Target, a YscG family type III secretion protein from Shewanella: MNELSFQQQAALTAKLFRLGNEPEASQQLIQCLNILEQNHKNILSSVQMQQTIGLALQAQENQDWLGLADYLEYEMVALIHS

Starting antibody Fv: VH: QVQLVQSGAEVKKPGSSVKVSCKASGYMALAGTAHWVRQAPGQGLEWMGWIQPYNGNTQYNEKFKGRVTITADKSTSTAYMELSSLRSEDTAVYYCARLLLLVYYWGQGTTVTVSS VL: DIQMTQSPSSLSASVGDRVTITCKASQNIGGLLAWYQQKPGKAPKSLISSASNLQSGVPSRFSGSGSGTDFTLTISSLQPEDFATYFCQQQYSDPYTFGQGTKVEIK

Co-folded model of the target and the binder:
């Protein structure tokens, strides 16, 4: 089995966003979301994670790729480890 | 958000197969899981299974295991459900739905009528 | 399989009434419960995810509560457009089962 942890996948995805490689970053973001749904359903359903996801979606809509990268690598990872 | 468009209505004979398609569009069209849910006339909703379009992983309701096959074509963002050995009891509206961040985004439904 | 049991199976109420529909899971599902509205001939519409998270475009008179095994959908002031069948669904484990539905009729 070759699936990364959420932390590992989020770090890869965040790096790609910060480097401006949006096409590859968007593909790797799909894996972040799949890991959340498969392995972290209870945290995903929490109020705090739902609020963080809302902020991440706002960042994406505003094309704030650096903000999105921070939400993935730091805010969401912190919630998973809490 | 994701938008889902399904193939058109089908009339089938008992013993045959049907394959329903579901094309996803919009942002993150490959994200989440693509589910199939059916609803017989006047009845409730019955979950059939899912596929992750990005990587091809599947899960099936044991009730349908052996008769249902769920596939995806990543290049066209399209999921498929094939139900074989059709019976009159399989007459239903078949919905695809994308589960993304715990929310279903539903297709319009495909009516399949099985009659002799 | 996790069985989802809704109560009541049908009800009639007047415009302006507070309506409650309950959904009971046969085992603990945490907060992994969704509510849907379905009108005749239409696909279900997502109302609430994660037991209490109201979906965009859904009127604020709809709310959800509960965790574990007991969940409630509330319509605080019933409107004519709320005539529909309502379903709950657990998203805890495969198969992702639905409740049998609750038909809400306007008196």
């Amino acid at each position: 089995m070759n699936e990364l942890s959420f932390q590992q996948q989020a770090a890869l995805t965040a790096k790609l966003f910060r480097l401006g490689n949006e096409p590859e970053a968007s593909q790797q973001l799909i894996q972040c979301l799949n890991i959340l749904e498969q392995n972290h359903k209870n945290i995903l359903s929490s109020v705090q994670m739902q609020q963080t996801i809302g902020l991440a979606l706002q960042a994406q809509e505003n094309q704030d790729w650096l903000g999105l990268a921070d939400y993935l690598e730091y805010e969401m990872v912190a919630l998973i480890h809490s | 958000q994701v938008q889902l468009v399904q193939s058109g209505a089908e009339v089938k004979k008992p013993g045959s197969s049907v394959k329903v398609s579901c094309k996803a569009s919009g942002y993150m069209a490959l994200a989440g899981t693509a589910h199939w849910v059916r609803q017989a006339p006047g009845q409730g909703l019955e979950w059939m299974g899912w596929i992750q379009p990005y990587n091809g992983n599947t899960q099936y309701n044991e009730k349908f295991k052996g008769r249902v096959t769920i596939t995806a074509d990543k290049s066209t963002s399209t999921a498929y459900m094939e139900l074989s050995s059709l019976r009159s009891e399989d007459t239903a509206v078949y919905y695809c739905a994308r589960l993304l961040l715990l929310v279903y985004y539903w297709g319009q439904g495909t009516t399949v009528t099985v009659s002799s | 399989d996790i069985q989802m049991t809704q109560s009541p199976s049908s009800l009639s109420a007047s415009v302006g009434d507070r309506v409650t529909i309950t959904c009971k899971a046969s085992q603990n599902i945490g907060g992994l419960l969704a509510w849907y509205q379905q009108k005749p001939g239409k696909a279900p519409k997502s109302l609430i995810s994660s037991a209490s998270n109201l979906q965009s475009g859904v009127p604020s008179r709809f709310s959800g509560s509960g965790s574990g095994t007991d969940f409630t959908l509330t319509i605080s002031s019933l409107q004519p457009e709320d005539f529909a069948t309502y379903f709950c669904q657990q998203q805890y484990s495969d198969p992702y089962t639905f409740g049998q539905g609750t038909k809400v009729e306007i008196k």

The site is a helical surface from target Q27 to Q60, mixing hydrophobic L29, I30, L33, L44 and I53 with polar N34, E37, K41, S45 and Q50. Numbering runs sequentially along each chain. All structures and binding outcomes here are computed, not measured. Each mutant is made from the template, the best design so far.

## Mutant 1

Problem: Is heavy-chain M28→H/L99→M/L101→F with light-chain L32→Y predicted to strengthen or weaken binding?

Solution: To weaken it greatly. In the template, heavy-chain M28 packs against target L29 and I30, heavy-chain L101 against I53, and light-chain L32 against K41, while heavy-chain L99 grazes E37. The mutant has no reliable pose. Three new rings may crowd the interface, but no edit is isolated.

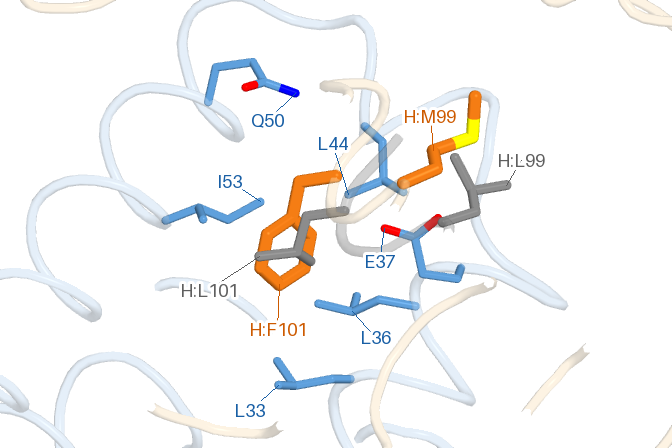
Heavy-chain L99→M/L101→F near target L33, E37 and I53, with old side chains gray, new ones orange and target residues blue. Throughout, dashed lines are the polar contacts of just the one model drawn; some don't hold up in repeat predictions, and the text doesn't count them.

## Mutant 2

Problem: Does light-chain Y92→N gain or lose affinity?

Solution: It gains predicted affinity and becomes the template. Either residue hydrogen-bonds to target K41 through its backbone, which needs no ring. Light-chain L32 now also packs against target S45, so the smaller side chain may let CDR-L1 settle closer.

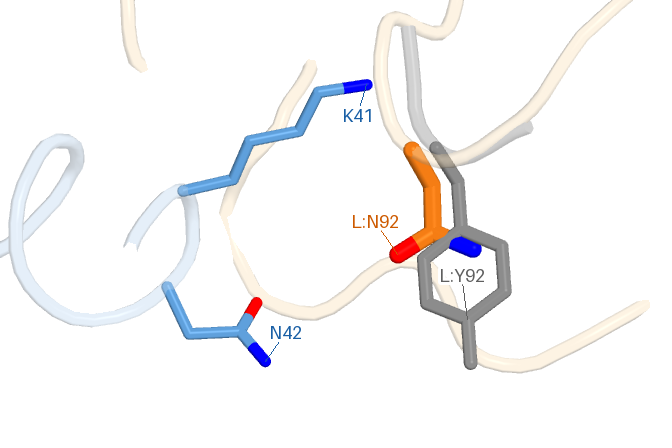
Light-chain Y92→N beside target K41 and N42.

## Mutant 3

Problem: Could light-chain G30→N/N53→R boost binding?

Solution: No, predicted binding drops sharply. Light-chain N30 brushes target S45, where glycine had no steady contact. Light-chain R53 keeps the hydrogen bond to target Q50 and adds packing there. These contacts do not explain the loss.

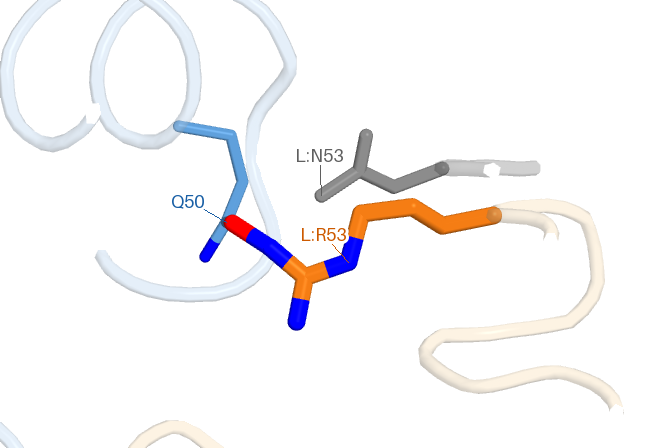
Light-chain N53→R beside target Q50.

## Mutant 4

Problem: Does heavy-chain A31→L with light-chain G30→N weaken binding?

Solution: Yes, severely, by prediction. Heavy-chain A31 rests against target I30 in the template, but the mutant cannot be placed with confidence. Both edits add bulk, which this template may not accommodate.

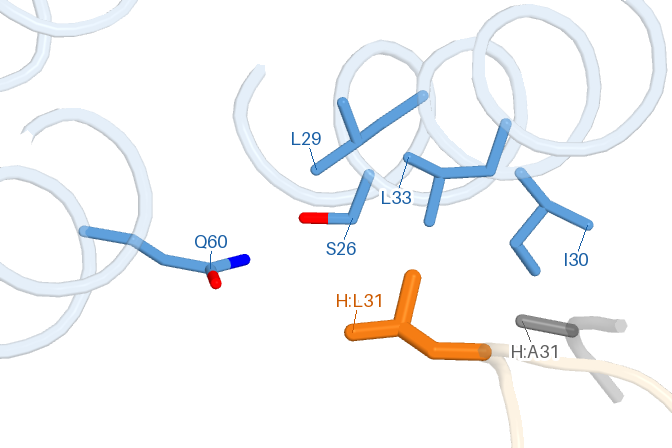
Heavy-chain A31→L near target L29, I30 and L33.

## Mutant 5

Problem: What happens to binding with heavy-chain L101→T?

Solution: It is predicted to fall steeply. Leucine at this CDR-H3 position packs against target I53, and with threonine no dependable pose emerges. The edit stands alone, and the likely cause is that a shorter, more polar side chain cannot fill this hydrophobic spot.

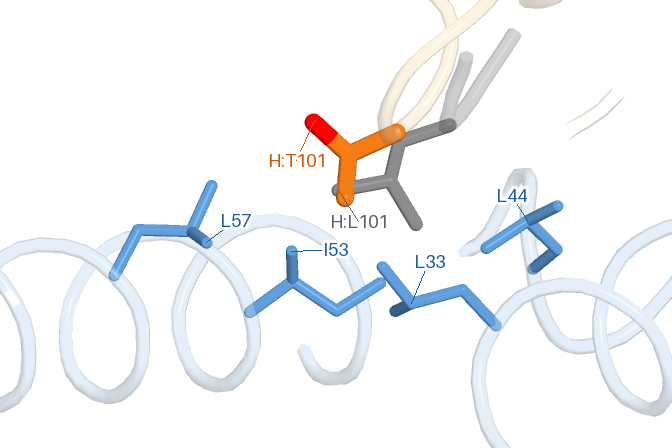
Heavy-chain L101→T among target L33, L44, I53 and L57.

## Mutant 6

Problem: Is heavy-chain Y27→F/L30→F with light-chain L32→E/S93→Q expected to strengthen or weaken binding?

Solution: To weaken it greatly, with no trustworthy pose. Heavy-chain Y27 hydrogen-bonds to target Q60, and phenylalanine lacks its hydroxyl. Light-chain L32, packed against target K41 and S45, gives way to a charge. Heavy-chain L30 and light-chain S93 make only glancing contacts in the template. Any of these edits could contribute.

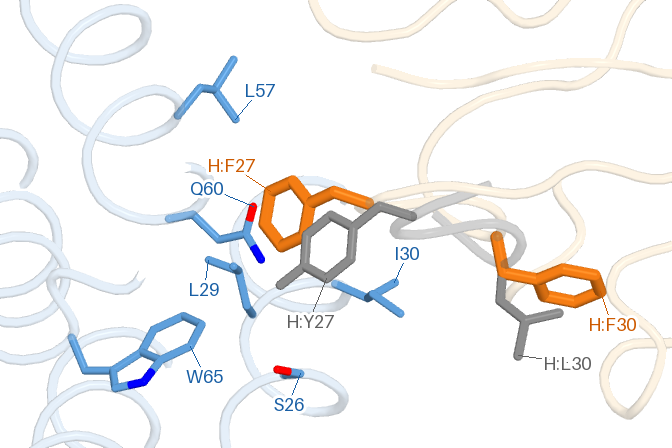
Heavy-chain Y27→F/L30→F near target I30, L57 and Q60.

## Mutant 7

Problem: Does heavy-chain L30→G/T33→S gain or lose affinity?

Solution: It loses predicted affinity. Before and after, heavy-chain position 30 grazes target I30 and position 33 has no steady contact. Their neighbours shift: heavy-chain M28 gains target L33, while heavy-chain Y54 leaves target I30 and Q31 for N34 and Q38. Trimming these side chains may loosen CDR-H1.

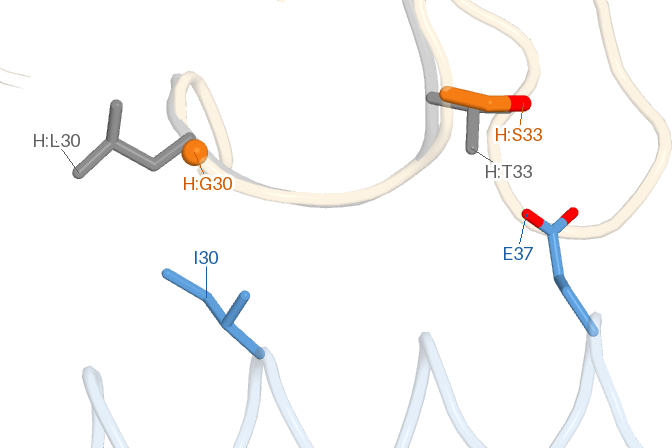
Heavy-chain L30→G/T33→S near target I30 and E37.

## Mutant 8

Problem: Could heavy-chain L30→G with light-chain N53→R improve binding?

Solution: No, a large drop is predicted. Light-chain R53 again bonds to and packs against target Q50, and heavy-chain G30 skims I30 and N34. Despite new contacts elsewhere, heavy-chain M28 and Y54 both lose target I30, and Y54 also loses Q31. Poorer cover of hydrophobic I30 is a plausible cost.

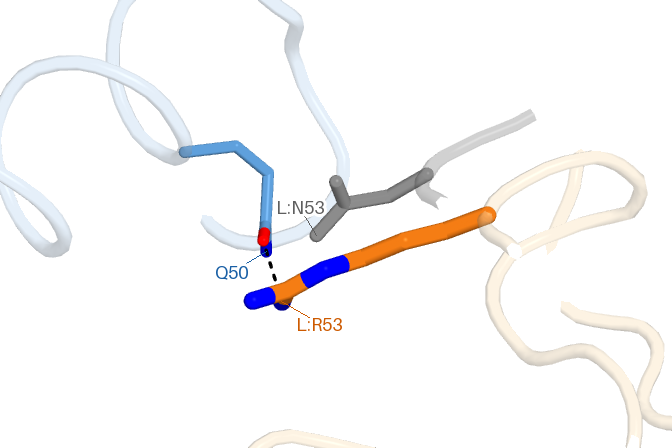
Light-chain N53→R next to target Q50.

## Mutant 9

Problem: Does heavy-chain Y27→R/M28→K/T33→I/L100→I weaken binding?

Solution: Yes, the predicted loss is large, and the pose becomes uncertain. Positive charges replace heavy-chain Y27, which holds target Q60, and M28, which covers L29 and I30. Lysine probably suits that greasy patch poorly, though the isoleucines, at positions with little direct contact, could also matter.

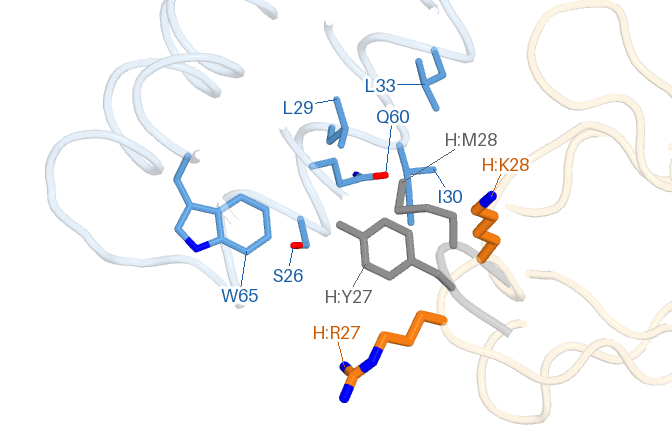
Heavy-chain Y27→R/M28→K, laid onto the template's pose, near target L29, I30 and Q60.

## Mutant 10

Problem: What happens to binding with heavy-chain L100→Q and light-chain L32→V?

Solution: It is predicted to rise, and this becomes the template. Heavy-chain position 100 trades a faint contact with target L33 for one with E37, a reasonable neighbour for an amide. Light-chain V32 keeps target K41 but releases S45, and light-chain N92 loses its backbone bond to K41. Meanwhile heavy-chain M28 gains target L33 and heavy-chain W50 gains Q38. Better heavy-chain seating may outweigh the losses, but neither edit can claim the credit alone.

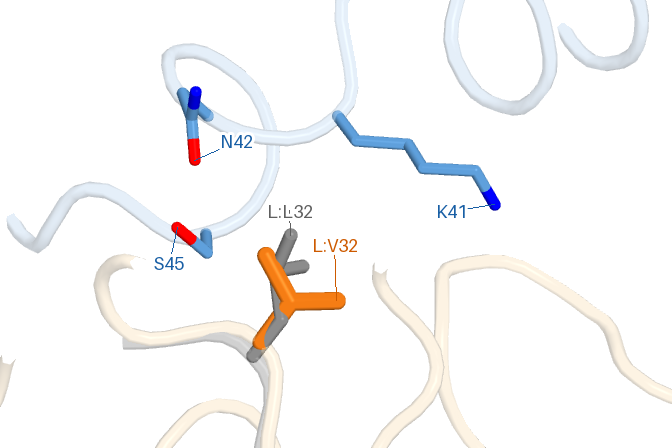
Light-chain L32→V beside target K41, N42 and S45.

## Mutant 11

Problem: Is heavy-chain M28→L/Q52→D/N55→D/Q100→Y predicted to strengthen or weaken binding?

Solution: To weaken it greatly. Heavy-chain D52 gains a hydrogen bond to target N34, and heavy-chain Y100 packs against L33 and L57. However, heavy-chain L28 abandons target L29, I30 and L33 and merely brushes Q60, heavy-chain D55 loses the bond to Q31, and heavy-chain A31 leaves I30. The new contacts apparently cannot replace CDR-H1's hydrophobic packing.

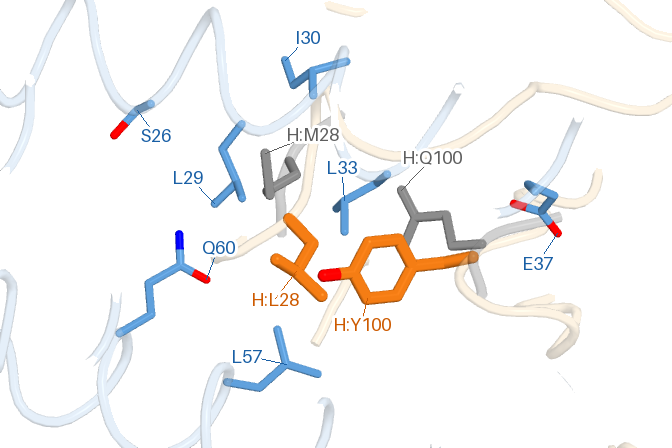
Heavy-chain M28→L/Q100→Y near target L29, I30, L33 and L57.

## Mutant 12

Problem: Does heavy-chain L30→G with light-chain G30→N gain or lose affinity?

Solution: It loses much of its predicted affinity. Light-chain N30 packs against target N42 and forms a backbone hydrogen bond with S45, while CDR-H3 gains packing on E37 and L33. But heavy-chain Y27, M28 and W50 lose packing on target Q60, L29 and Q38, respectively. Glycine may again unsettle CDR-H1.

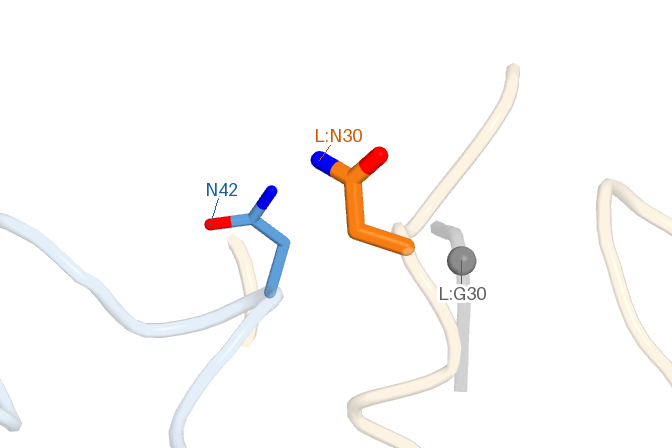
Light-chain G30→N beside target N42.

## Mutant 13

Problem: Could heavy-chain L30→G with light-chain N53→R boost binding on the present template?

Solution: No, predicted binding declines. Light-chain R53 holds target Q50 as in earlier mutants, and CDR-H2 and CDR-H3 add contacts. Yet heavy-chain M28 loses target L29 and I30, and heavy-chain Y27 stops packing against Q60. The recurring rearrangement suggests that heavy-chain L30 supports its loop despite scarcely meeting the target.

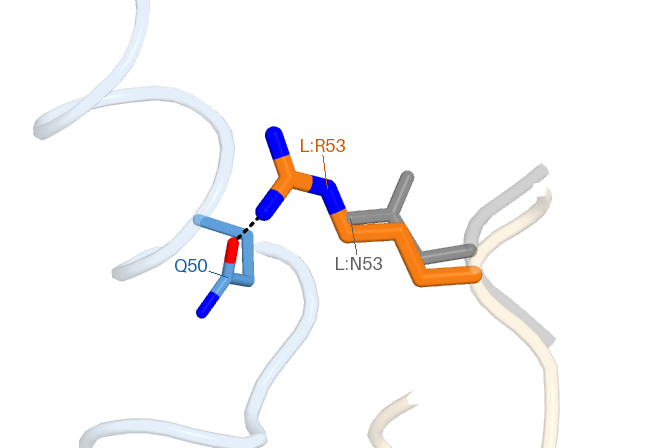
Light-chain N53→R alongside target Q50.

## Mutant 14

Problem: Does heavy-chain A31→L/Y104→M with light-chain G30→N/G31→K weaken binding?

Solution: No, it is predicted to strengthen it, and this becomes the template. Heavy-chain L31 packs against hydrophobic target L33, where alanine met I30, and light-chain N30 packs against N42. Light-chain K31 only grazes target S45, and heavy-chain position 104 still has no steady contact. Heavy-chain L101 moves from target I53 to L33, while heavy-chain L99 and L102 gain E37.

Mutant 4 shares two of these edits and fares badly, so their effect seems to depend on the accompanying edits or the changed template.

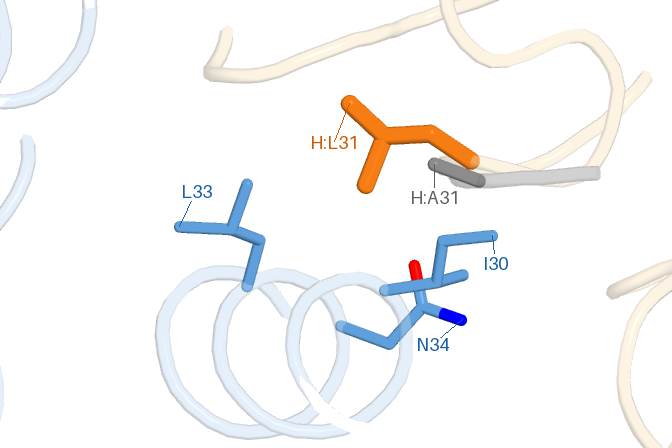
Heavy-chain A31→L near target I30, L33 and N34.

## Mutant 15

Problem: What happens to binding with heavy-chain G32→Y/Q52→F?

Solution: It is predicted to fall sharply, leaving no convincing pose. In the template, heavy-chain G32 hydrogen-bonds through its backbone to target N34, and heavy-chain Q52 packs against the same residue. Two aromatic rings probably crowd this close, polar approach.

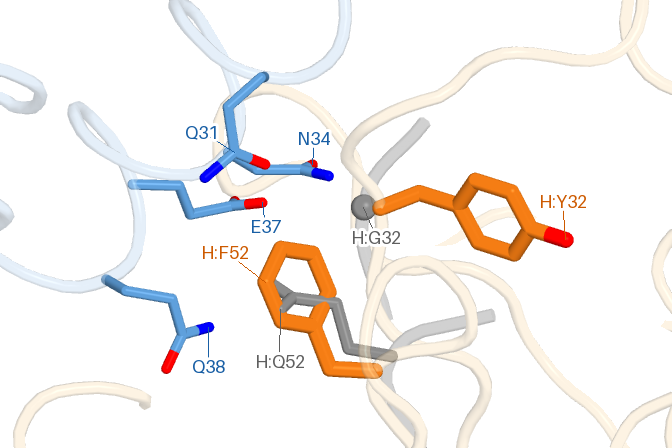
Heavy-chain G32→Y/Q52→F, laid onto the template's pose, near target Q31, N34, E37 and Q38.

## What the target wants

Mutant 14 is the best design, with a confidently modelled interface and far better predicted binding than the start. It carries heavy-chain A31→L/L100→Q/Y104→M and light-chain G30→N/G31→K/L32→V/Y92→N.

Final sequence: VH: QVQLVQSGAEVKKPGSSVKVSCKASGYMALLGTAHWVRQAPGQGLEWMGWIQPYNGNTQYNEKFKGRVTITADKSTSTAYMELSSLRSEDTAVYYCARLQLLVMYWGQGTTVTVSS VL: DIQMTQSPSSLSASVGDRVTITCKASQNINKVLAWYQQKPGKAPKSLISSASNLQSGVPSRFSGSGSGTDFTLTISSLQPEDFATYFCQQQNSDPYTFGQGTKVEIK

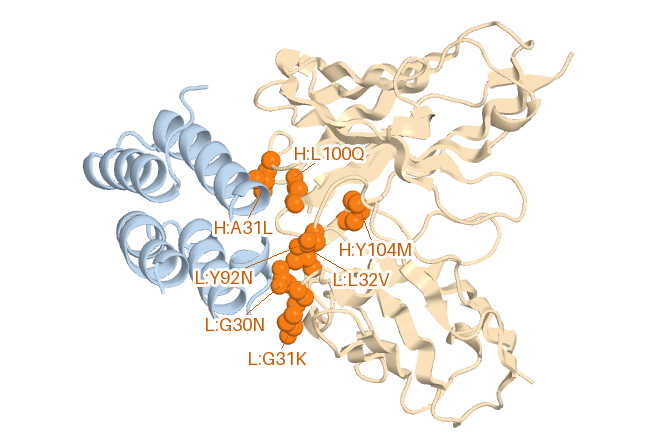
The final complex, with the target pale blue, the binder pale orange and side chains that differ from the start as orange spheres.

The predictions favor aliphatic cover of target L29 and L33 by heavy-chain M28, L31 and L101, with heavy-chain Y54 against I30 and Q31. Heavy-chain L99 and L102 flank target E37, which also hydrogen-bonds to the CDR-H3 backbone. The evidence is cleanest for keeping leucine rather than threonine at heavy-chain 101, and for asparagine over tyrosine at light-chain 92.

Around this core, the models favor hydrogen bonds from heavy-chain Y27 to target Q60, the heavy-chain G32 backbone to N34, light-chain N53 to Q50 and light-chain Y96 to K41. Compact light-chain V32 also packs against K41.

They disfavor glycine at heavy-chain 30, arginine at light-chain 53, replacing heavy-chain Y27 or M28, and rings at heavy-chain 32 and 52, although each appears only alongside other edits. Added contacts do not guarantee better predicted binding, especially when CDR-H1 loses its hold.